# Swap by swap: a minibinder for Psb28

The target was the photosystem II reaction center protein Psb28 from *Synechococcus* sp.

Target sequence: MSKAAIQFFRGVNEPVVPDIRLTRSRDGRTGQATFRFEQPAAIAPETMGDITGMWMVDEEGEMVTREVNGKFVNGTASALEAVYSWKSEQDFERFMRFAQRYADANGLGYSQSQDSDQTEGADNQQA

Starting binder sequence: MSLNEKYYLIEGVYWFLKGDELIEIKILDKTLKTEKEVEEAIKEFEELMLKVVKENPNRTLIFLADVEEVVGGKPRLVSYISVIPKKKKQ

Structure prediction before any mutation:
């Protein structure tokens, strides 16, 4: 059970894979990762109000961010956004190990640009 | 208007794991004068990224490019491009 995963409820893996964007300072010591989940399983109406954080879990343990916000359309939650910030090179490196393992665990990869629209729709295609 | 008072920097890097060691490789580092040149450099970064991916088919790679605008010697981040792998089509 060391497979890298993201959880909004402890012990429950979120199956929706987010878009992740990174920003770091020039010296690389600080920065953040922004996660956007479209229609994640965690936004069910009955449980949405119980979300207090996002856990990033792998074989080394877990990291958590409390910066999790719902995005609503007509009063209905449609997305979750989370921000994880690091304040040291070691924390950045720890996050990057998680991100790499998470990408591996979800079978994520990058295809050729001439085929890019085939992979950016999040459709699975067995290698 | 002096072109020496405003310019852009782009730095592109990628990472991968070798065992438990995180490796960082710089693939682009340029000073640019115009927004059009920045757009071209971003396309260059994307081309380099694809070449690296093609050369490393069995590796999970994460890419980042930072674009900074420098005015009077003071840099300000104006764009970043991060590519965390998405599901493969192949």
């Amino acid at each position: 059970m060391s497979k890298a995963a993201i959880q909004f409820f402890r012990g429950v893996n979120e199956p929706v894979v987010p878009d992740i964007r990174l920003t770091r300072s020039r010296d690389g010591r600080t920065g953040q990762a922004t996660f956007r989940f479209e229609q994640p399983a965690a936004i069910a109406p009955e449980t949405m109000g119980d979300i207090t954080g996002m856990w990033m879990v792998d074989e080394e343990g877990e990291m958590v961010t409390r910066e999790v916000n719902g995005k609503f359309v007509n009063g209905t939650a449609s997305a979750l956004e989370a921000v994880y910030s690091w304040k040291s090179e070691q924390d950045f490196e720890r996050f990057m190990r998680f991100a790499q393992r998470y990408a591996d665990a979800n079978g994520l990869g990058y295809s050729q640009s001439q085929d890019s629209d085939q992979t950016e729709g999040a459709d699975n295609q067995q290698a | 208007m002096s072109l020496n008072e405003k310019y852009y920097l782009i730095e592109g890097v990628y990472w991968f794991l070798k065992g438990d060691e995180l490796i960082e490789i710089k693939i682009l580092d340029k000073t640019l004068k115009t927004e059009k040149e920045v757009e071209e450099a971003i396309k260059e970064f994307e081309e380099l990224m694809l070449k690296v991916v093609k050369e490393n088919p069995n590796r999970t790679l994460i890419f980042l490019a930072d674009v900074e605008e420098v005015v009077g010697g003071k840099p300000r981040l104006v764009s970043y491009i991060s590519v965390i792998p998405k599901k493969k089509k192949q």

All structures and effects on binding described here were computed predictions, presumably reasonable guesses but never measured.

## 1. p.Leu50Tyr + p.Lys87Tyr

With p.Leu50Tyr + p.Lys87Tyr, the binder was predicted to bind more readily than the starting design. The pose shifted, and binder position 50 lost steady target contact. Binder Lys87 had rested on target Leu108, whereas Tyr87 met target Tyr110 and Ser111. Backbone hydrogen bonds now joined binder Tyr87 and Lys89 to target Gly109 and Gly107, respectively, perhaps securing loop against loop. Neither swap could be credited alone. This variant became the parent sequence, the base for further swaps.

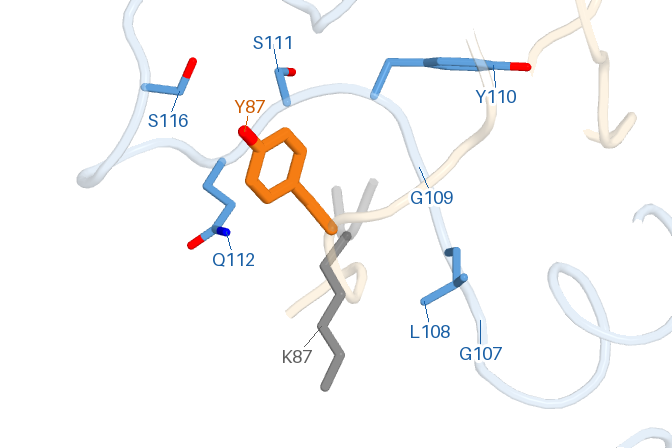
Close-up of p.Lys87Tyr, with the old side chain gray, the new one orange and target residues, including Gly109, Tyr110 and Ser111, blue. Throughout, dashed lines are the polar contacts of just the one model drawn; the text counts only contacts that most of the models share.

## 2. p.Lys86Arg

The modeled complex suggested that p.Lys86Arg left binding about unchanged. Both residues in this binder loop made a salt bridge to target Asp19 and a backbone bond to target Gly109. Arginine also paired with target Glu120, without evident benefit, so lysine stayed.

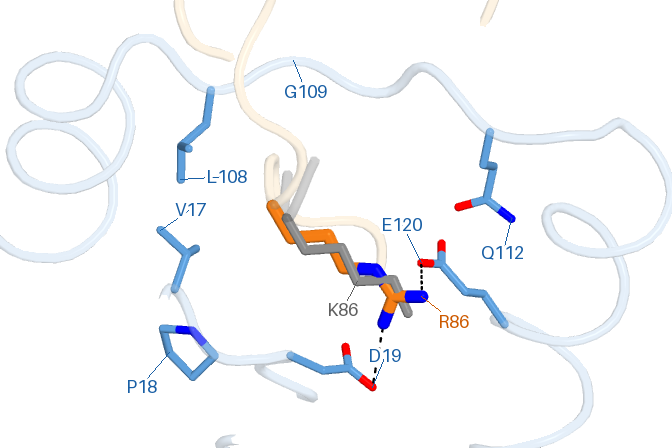
The p.Lys86Arg swap with target Asp19, Gly109 and Glu120.

## 3. p.Tyr50Glu + p.Tyr87Lys

Relative to the parent sequence, p.Tyr50Glu + p.Tyr87Lys was expected to bind worse and was dropped. Neither residue at binder position 50 held the target steadily. The pose moved, binder Lys87 only grazed target Val17 and Leu108, and the backbone bonds from binder positions 87 and 89 vanished. A looser loop may have contributed, but the swaps were not separated.

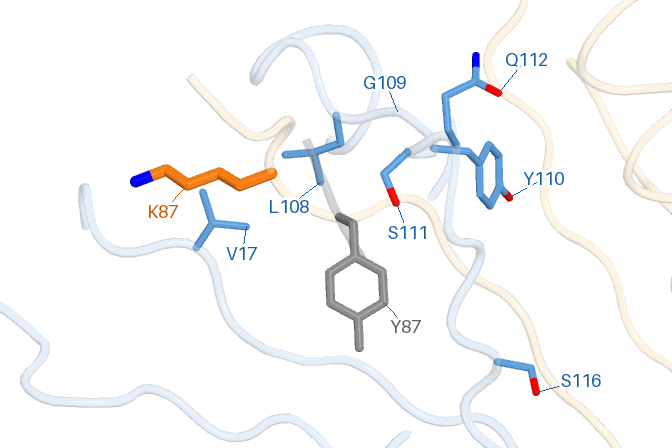
The p.Tyr87Lys swap with target Val17, Leu108, Gly109 and Tyr110.

## 4. p.Ile84Leu

With p.Ile84Leu, the binder was predicted to bind slightly more readily, and the swap entered the parent sequence. Isoleucine in this binder loop had touched target Ile20 and Leu22, while leucine touched only Ile20. The contacts did not explain the small gain.

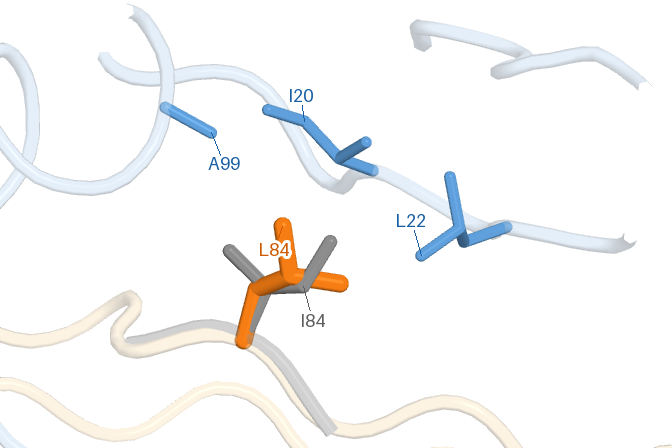
The p.Ile84Leu swap with target Ile20, Leu22 and Ala99.

## 5. p.Trp15Ser

Modeling suggested that p.Trp15Ser tightened binding, and it was carried forward. On the binder's first strand, tryptophan had lain against target Arg24, Phe92 and Met96. Serine gave these up, kept the backbone hydrogen bond to target Gln100 and added one through its hydroxyl. Target Arg24 lost its salt bridge to binder Glu24 and met binder Leu77. A small polar residue may have let the strand settle better beside the target helix.

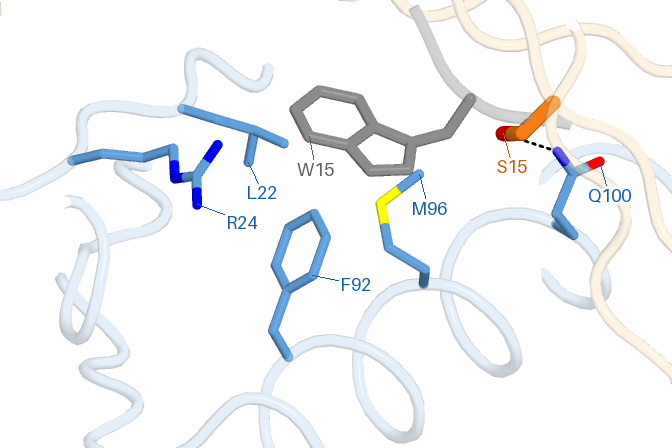
The p.Trp15Ser swap with target Arg24, Phe92, Met96 and Gln100.

## 6. p.Ser82Ala

Compared with the parent sequence, p.Ser82Ala was expected to bind about the same and was not kept. Alanine, on the binder's fourth strand, still touched target Leu22 but lacked the hydroxyl that had bonded to its backbone. A new backbone bond to target Ala122 may have compensated.

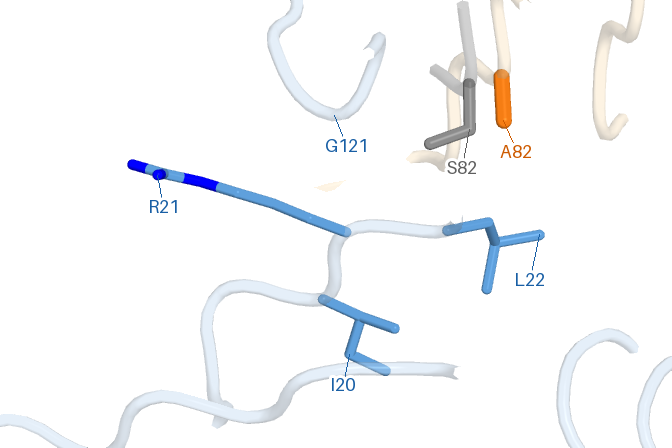
The p.Ser82Ala swap with target Ile20, Arg21 and Leu22.

## 7. p.Lys43Glu

Carrying p.Lys43Glu, the binder was predicted to bind much as before, so the parent sequence stood. Neither residue at this site on the binder's helix had a steady target partner, which may explain why charge reversal was tolerated.

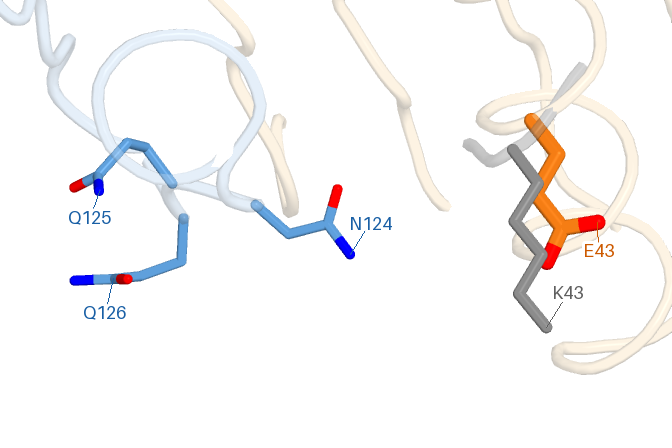
The p.Lys43Glu swap with target Asn124, Gln125 and Gln126.

## 8. p.Ile62Leu

In the modeled complex, p.Ile62Leu loosened binding, and it was discarded. Both residues, on the binder's third strand, touched target Met96, Ala99 and Gln100. However, binder Ser15 lost its bonds to target Gln100, and binder Lys86 its salt bridge to target Asp19. Moving the side chain's branch point may have disturbed the wider fit.

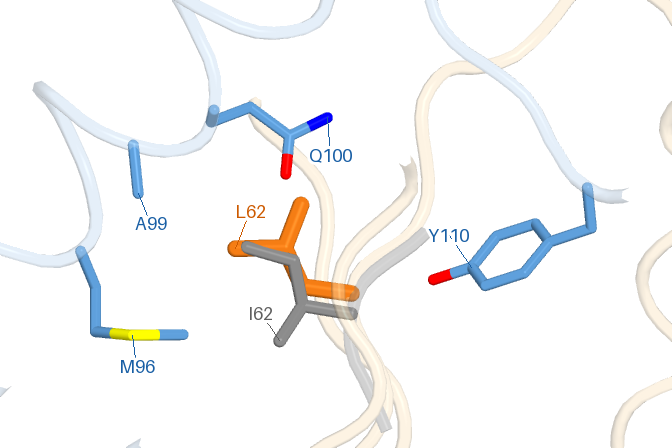
The p.Ile62Leu swap with target Met96, Ala99 and Gln100.

## 9. p.Leu84Ile + p.Tyr87Lys

Relative to the parent sequence, p.Leu84Ile + p.Tyr87Lys was predicted to bind about equally well. Binder Ile84 regained target Leu22. In a shifted pose, binder position 87 traded its backbone bond to target Gly109 for contact with target Val17 and Leu108. Gains and losses may have balanced, and neither swap was kept.

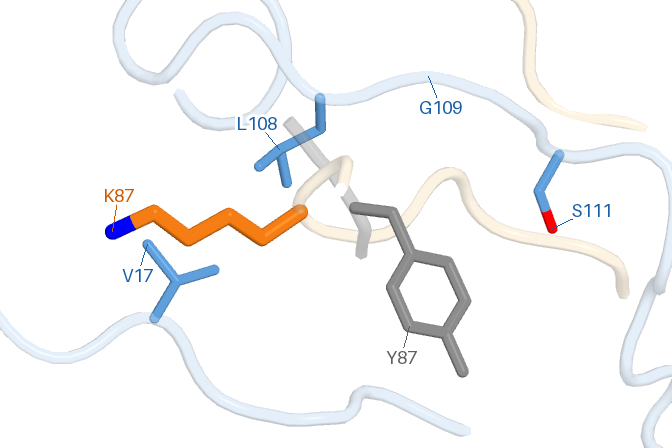
The p.Tyr87Lys swap with target Val17, Leu108 and Gly109.

## 10. p.Ile42Asn + p.Lys43Gln

With p.Ile42Asn + p.Lys43Gln, the binder was expected to bind slightly less readily, and the variant was dropped. Neither helix position touched the target steadily, before or after, though binder Lys86 lost its salt bridge to target Asp19. Losing a hydrophobic residue might have unsettled the binder's fold, but neither swap was isolated.

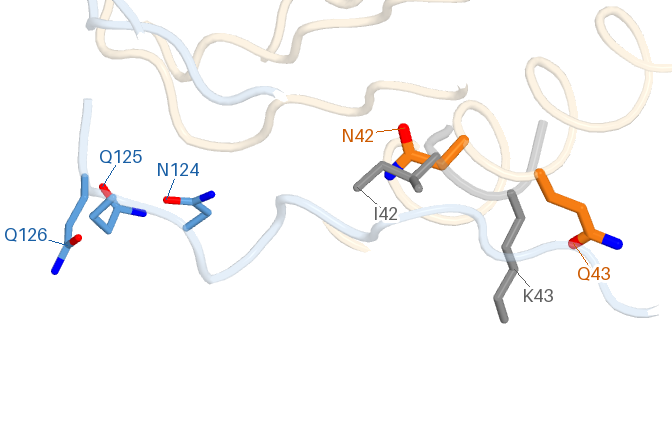
The p.Ile42Asn + p.Lys43Gln swaps with target Asn124, Gln125 and Gln126.

## 11. p.Asp20Asn + p.Ile42Lys

Modeling suggested that p.Asp20Asn + p.Ile42Lys slightly loosened binding, leaving the parent sequence in place. Binder loop residue Asp20 had formed a salt bridge with target Arg101 while close to the negative target Glu59. Neutral asparagine removed that repulsion but offered Arg101 only a hydrogen bond. Binder position 42 still lacked steady target contact, and the pose shifted. Either swap could have been responsible.

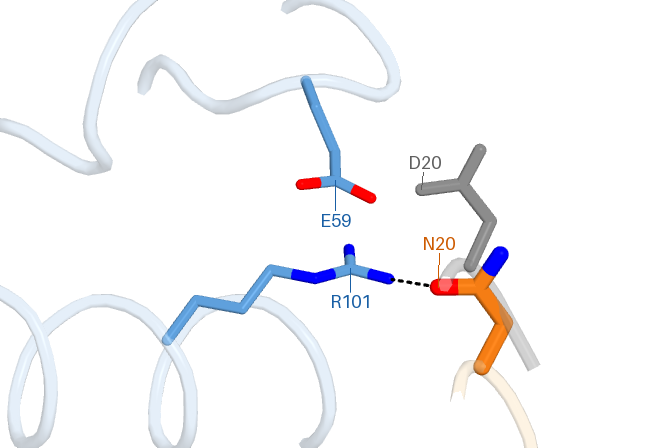
The p.Asp20Asn swap with target Glu59 and Arg101.

## 12. p.Ile62Thr + p.Leu84Ile

Against the parent sequence, p.Ile62Thr + p.Leu84Ile was predicted to bind worse and was set aside. Binder Thr62 gained a hydrogen bond to target Gln100 but lost target Ala99, while binder Ile84 added target Leu22 and Gln114. A smaller, more polar residue at 62 plausibly suited the helix's nonpolar patch less well, although the paired swap left this uncertain.

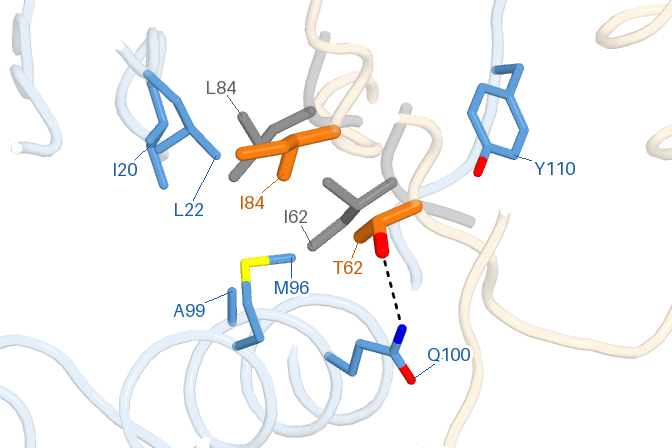
The p.Ile62Thr + p.Leu84Ile swaps with target Ile20, Leu22, Met96, Ala99 and Gln100.

## 13. p.Lys43Glu + p.Leu77Asn

Given p.Lys43Glu + p.Leu77Asn, the binder was expected to bind less readily, and neither swap was kept. On the binder's fourth strand, Leu77 had leaned on target Arg24; Asn77 instead hydrogen-bonded to target Arg26 in an altered pose. Since p.Lys43Glu alone had been neutral, the likelier cause was losing leucine, which can cover arginine's nonpolar stem.

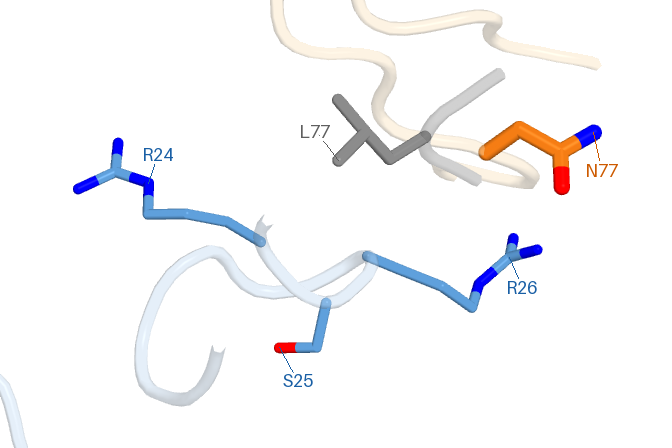
The p.Leu77Asn swap with target Arg24, Ser25 and Arg26.

## 14. p.Asp66Tyr + p.Leu84Val

The modeled complex suggested that p.Asp66Tyr + p.Leu84Val made little difference to binding. On the binder's third strand, Asp66 had lacked a steady partner, and tyrosine merely brushed target Arg24. Binder Val84 preserved the hydrophobic contact with target Ile20. The parent sequence stood.

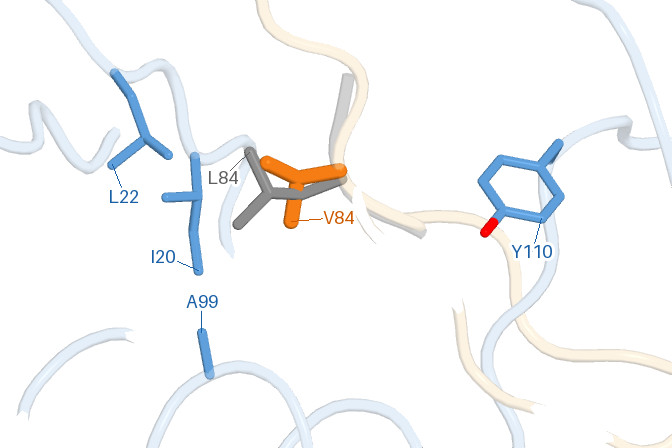
The p.Leu84Val swap with target Ile20, Leu22 and Ala99.

## 15. p.Tyr80Trp

Relative to the parent sequence, p.Tyr80Trp was predicted to bind far worse and was discarded. On the binder's fourth strand, tryptophan kept tyrosine's contacts with target Leu22, Thr23 and Arg24 and also reached target Trp86 and Phe92. Binder Leu77, however, lost target Arg24. The larger ring may have crowded the site, though the contacts did not fully explain so large a drop.

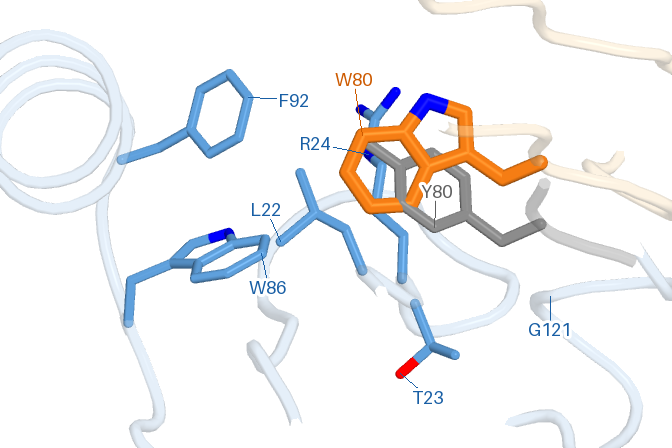
The p.Tyr80Trp swap with target Leu22, Thr23, Arg24, Trp86 and Phe92.

## 16. p.Tyr87Lys

With p.Tyr87Lys alone, the binder was expected to bind about as before, and tyrosine stayed. The pose shifted, and binder position 87 again exchanged its backbone bond to target Gly109 for contact with target Val17 and Leu108. Tyrosine thus seemed dispensable here. This cast suspicion on binder Glu50 in variant 3, although that variant had a different parent sequence.

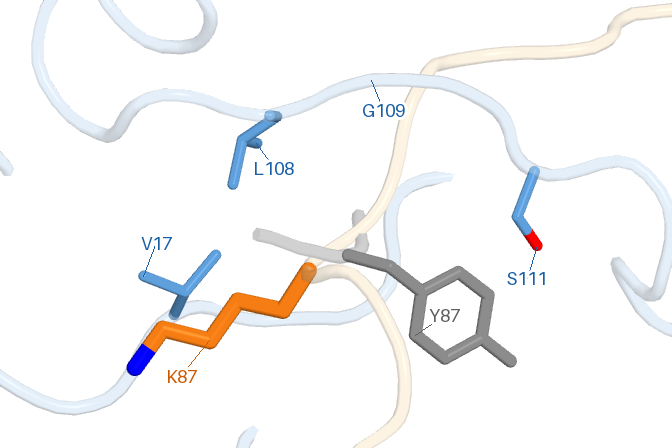
The p.Tyr87Lys swap with target Val17, Leu108, Gly109 and Ser111.

## 17. p.Glu46Ser

Modeling suggested that p.Glu46Ser left binding essentially unchanged, and it was not adopted. Glutamate on the binder's helix had made no steady target contact. Serine bonded to the backbone of target Thr119, but binder Leu77 and Lys86 lost target Arg24 and Asp19, respectively, possibly canceling any gain.

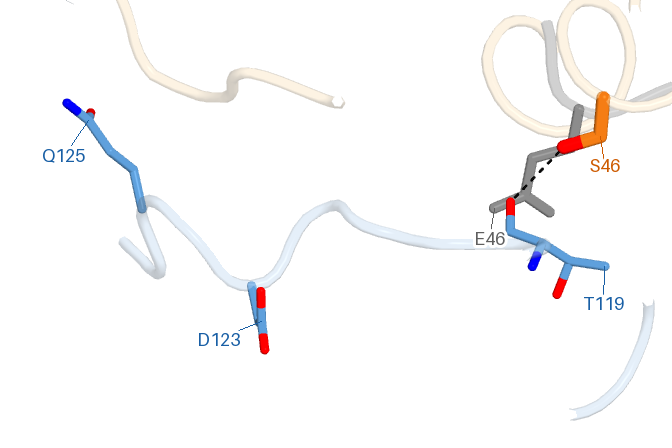
The p.Glu46Ser swap with target Thr119, Asp123 and Gln125.

## The resulting design

Variant 5 was the best overall, with predicted binding far better than at the start and a confidently modeled interface. It carried p.Trp15Ser + p.Leu50Tyr + p.Ile84Leu + p.Lys87Tyr.

Final binder sequence: MSLNEKYYLIEGVYSFLKGDELIEIKILDKTLKTEKEVEEAIKEFEELMYKVVKENPNRTLIFLADVEEVVGGKPRLVSYISVLPKYKKQ

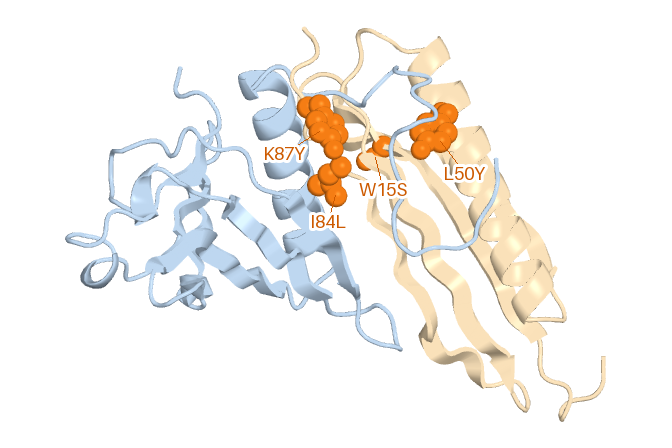
The whole final complex, with the target pale blue, the binder pale orange and side chains that differ from the start as orange spheres.

## What Psb28 wanted from a binder

Along the target helix, the predictions favored small, polar binder Ser15 beside target Gln100, and hydrophobic binder Ile62 against target Met96 and Ala99. More tentatively, they favored acidic binder Asp20 opposite target Arg101.

Along the target strand from Asp19 to Arg24, they favored leucine at binder position 77, tyrosine at 80 and an aliphatic residue at 84, with leucine slightly ahead. Lysine or arginine served at 86. The target loop from Gly107 to Tyr110 was held in good part by backbone bonds, and binder position 87 accepted tyrosine or lysine.

The predictions argued against tryptophan at binder positions 15 and 80 and against leucine at 62. Paired swaps also cautioned against polar residues at 42, 62 and 77, and glutamate at 50. Extra contacts with the target's C-terminal tail came up repeatedly without improving predicted binding.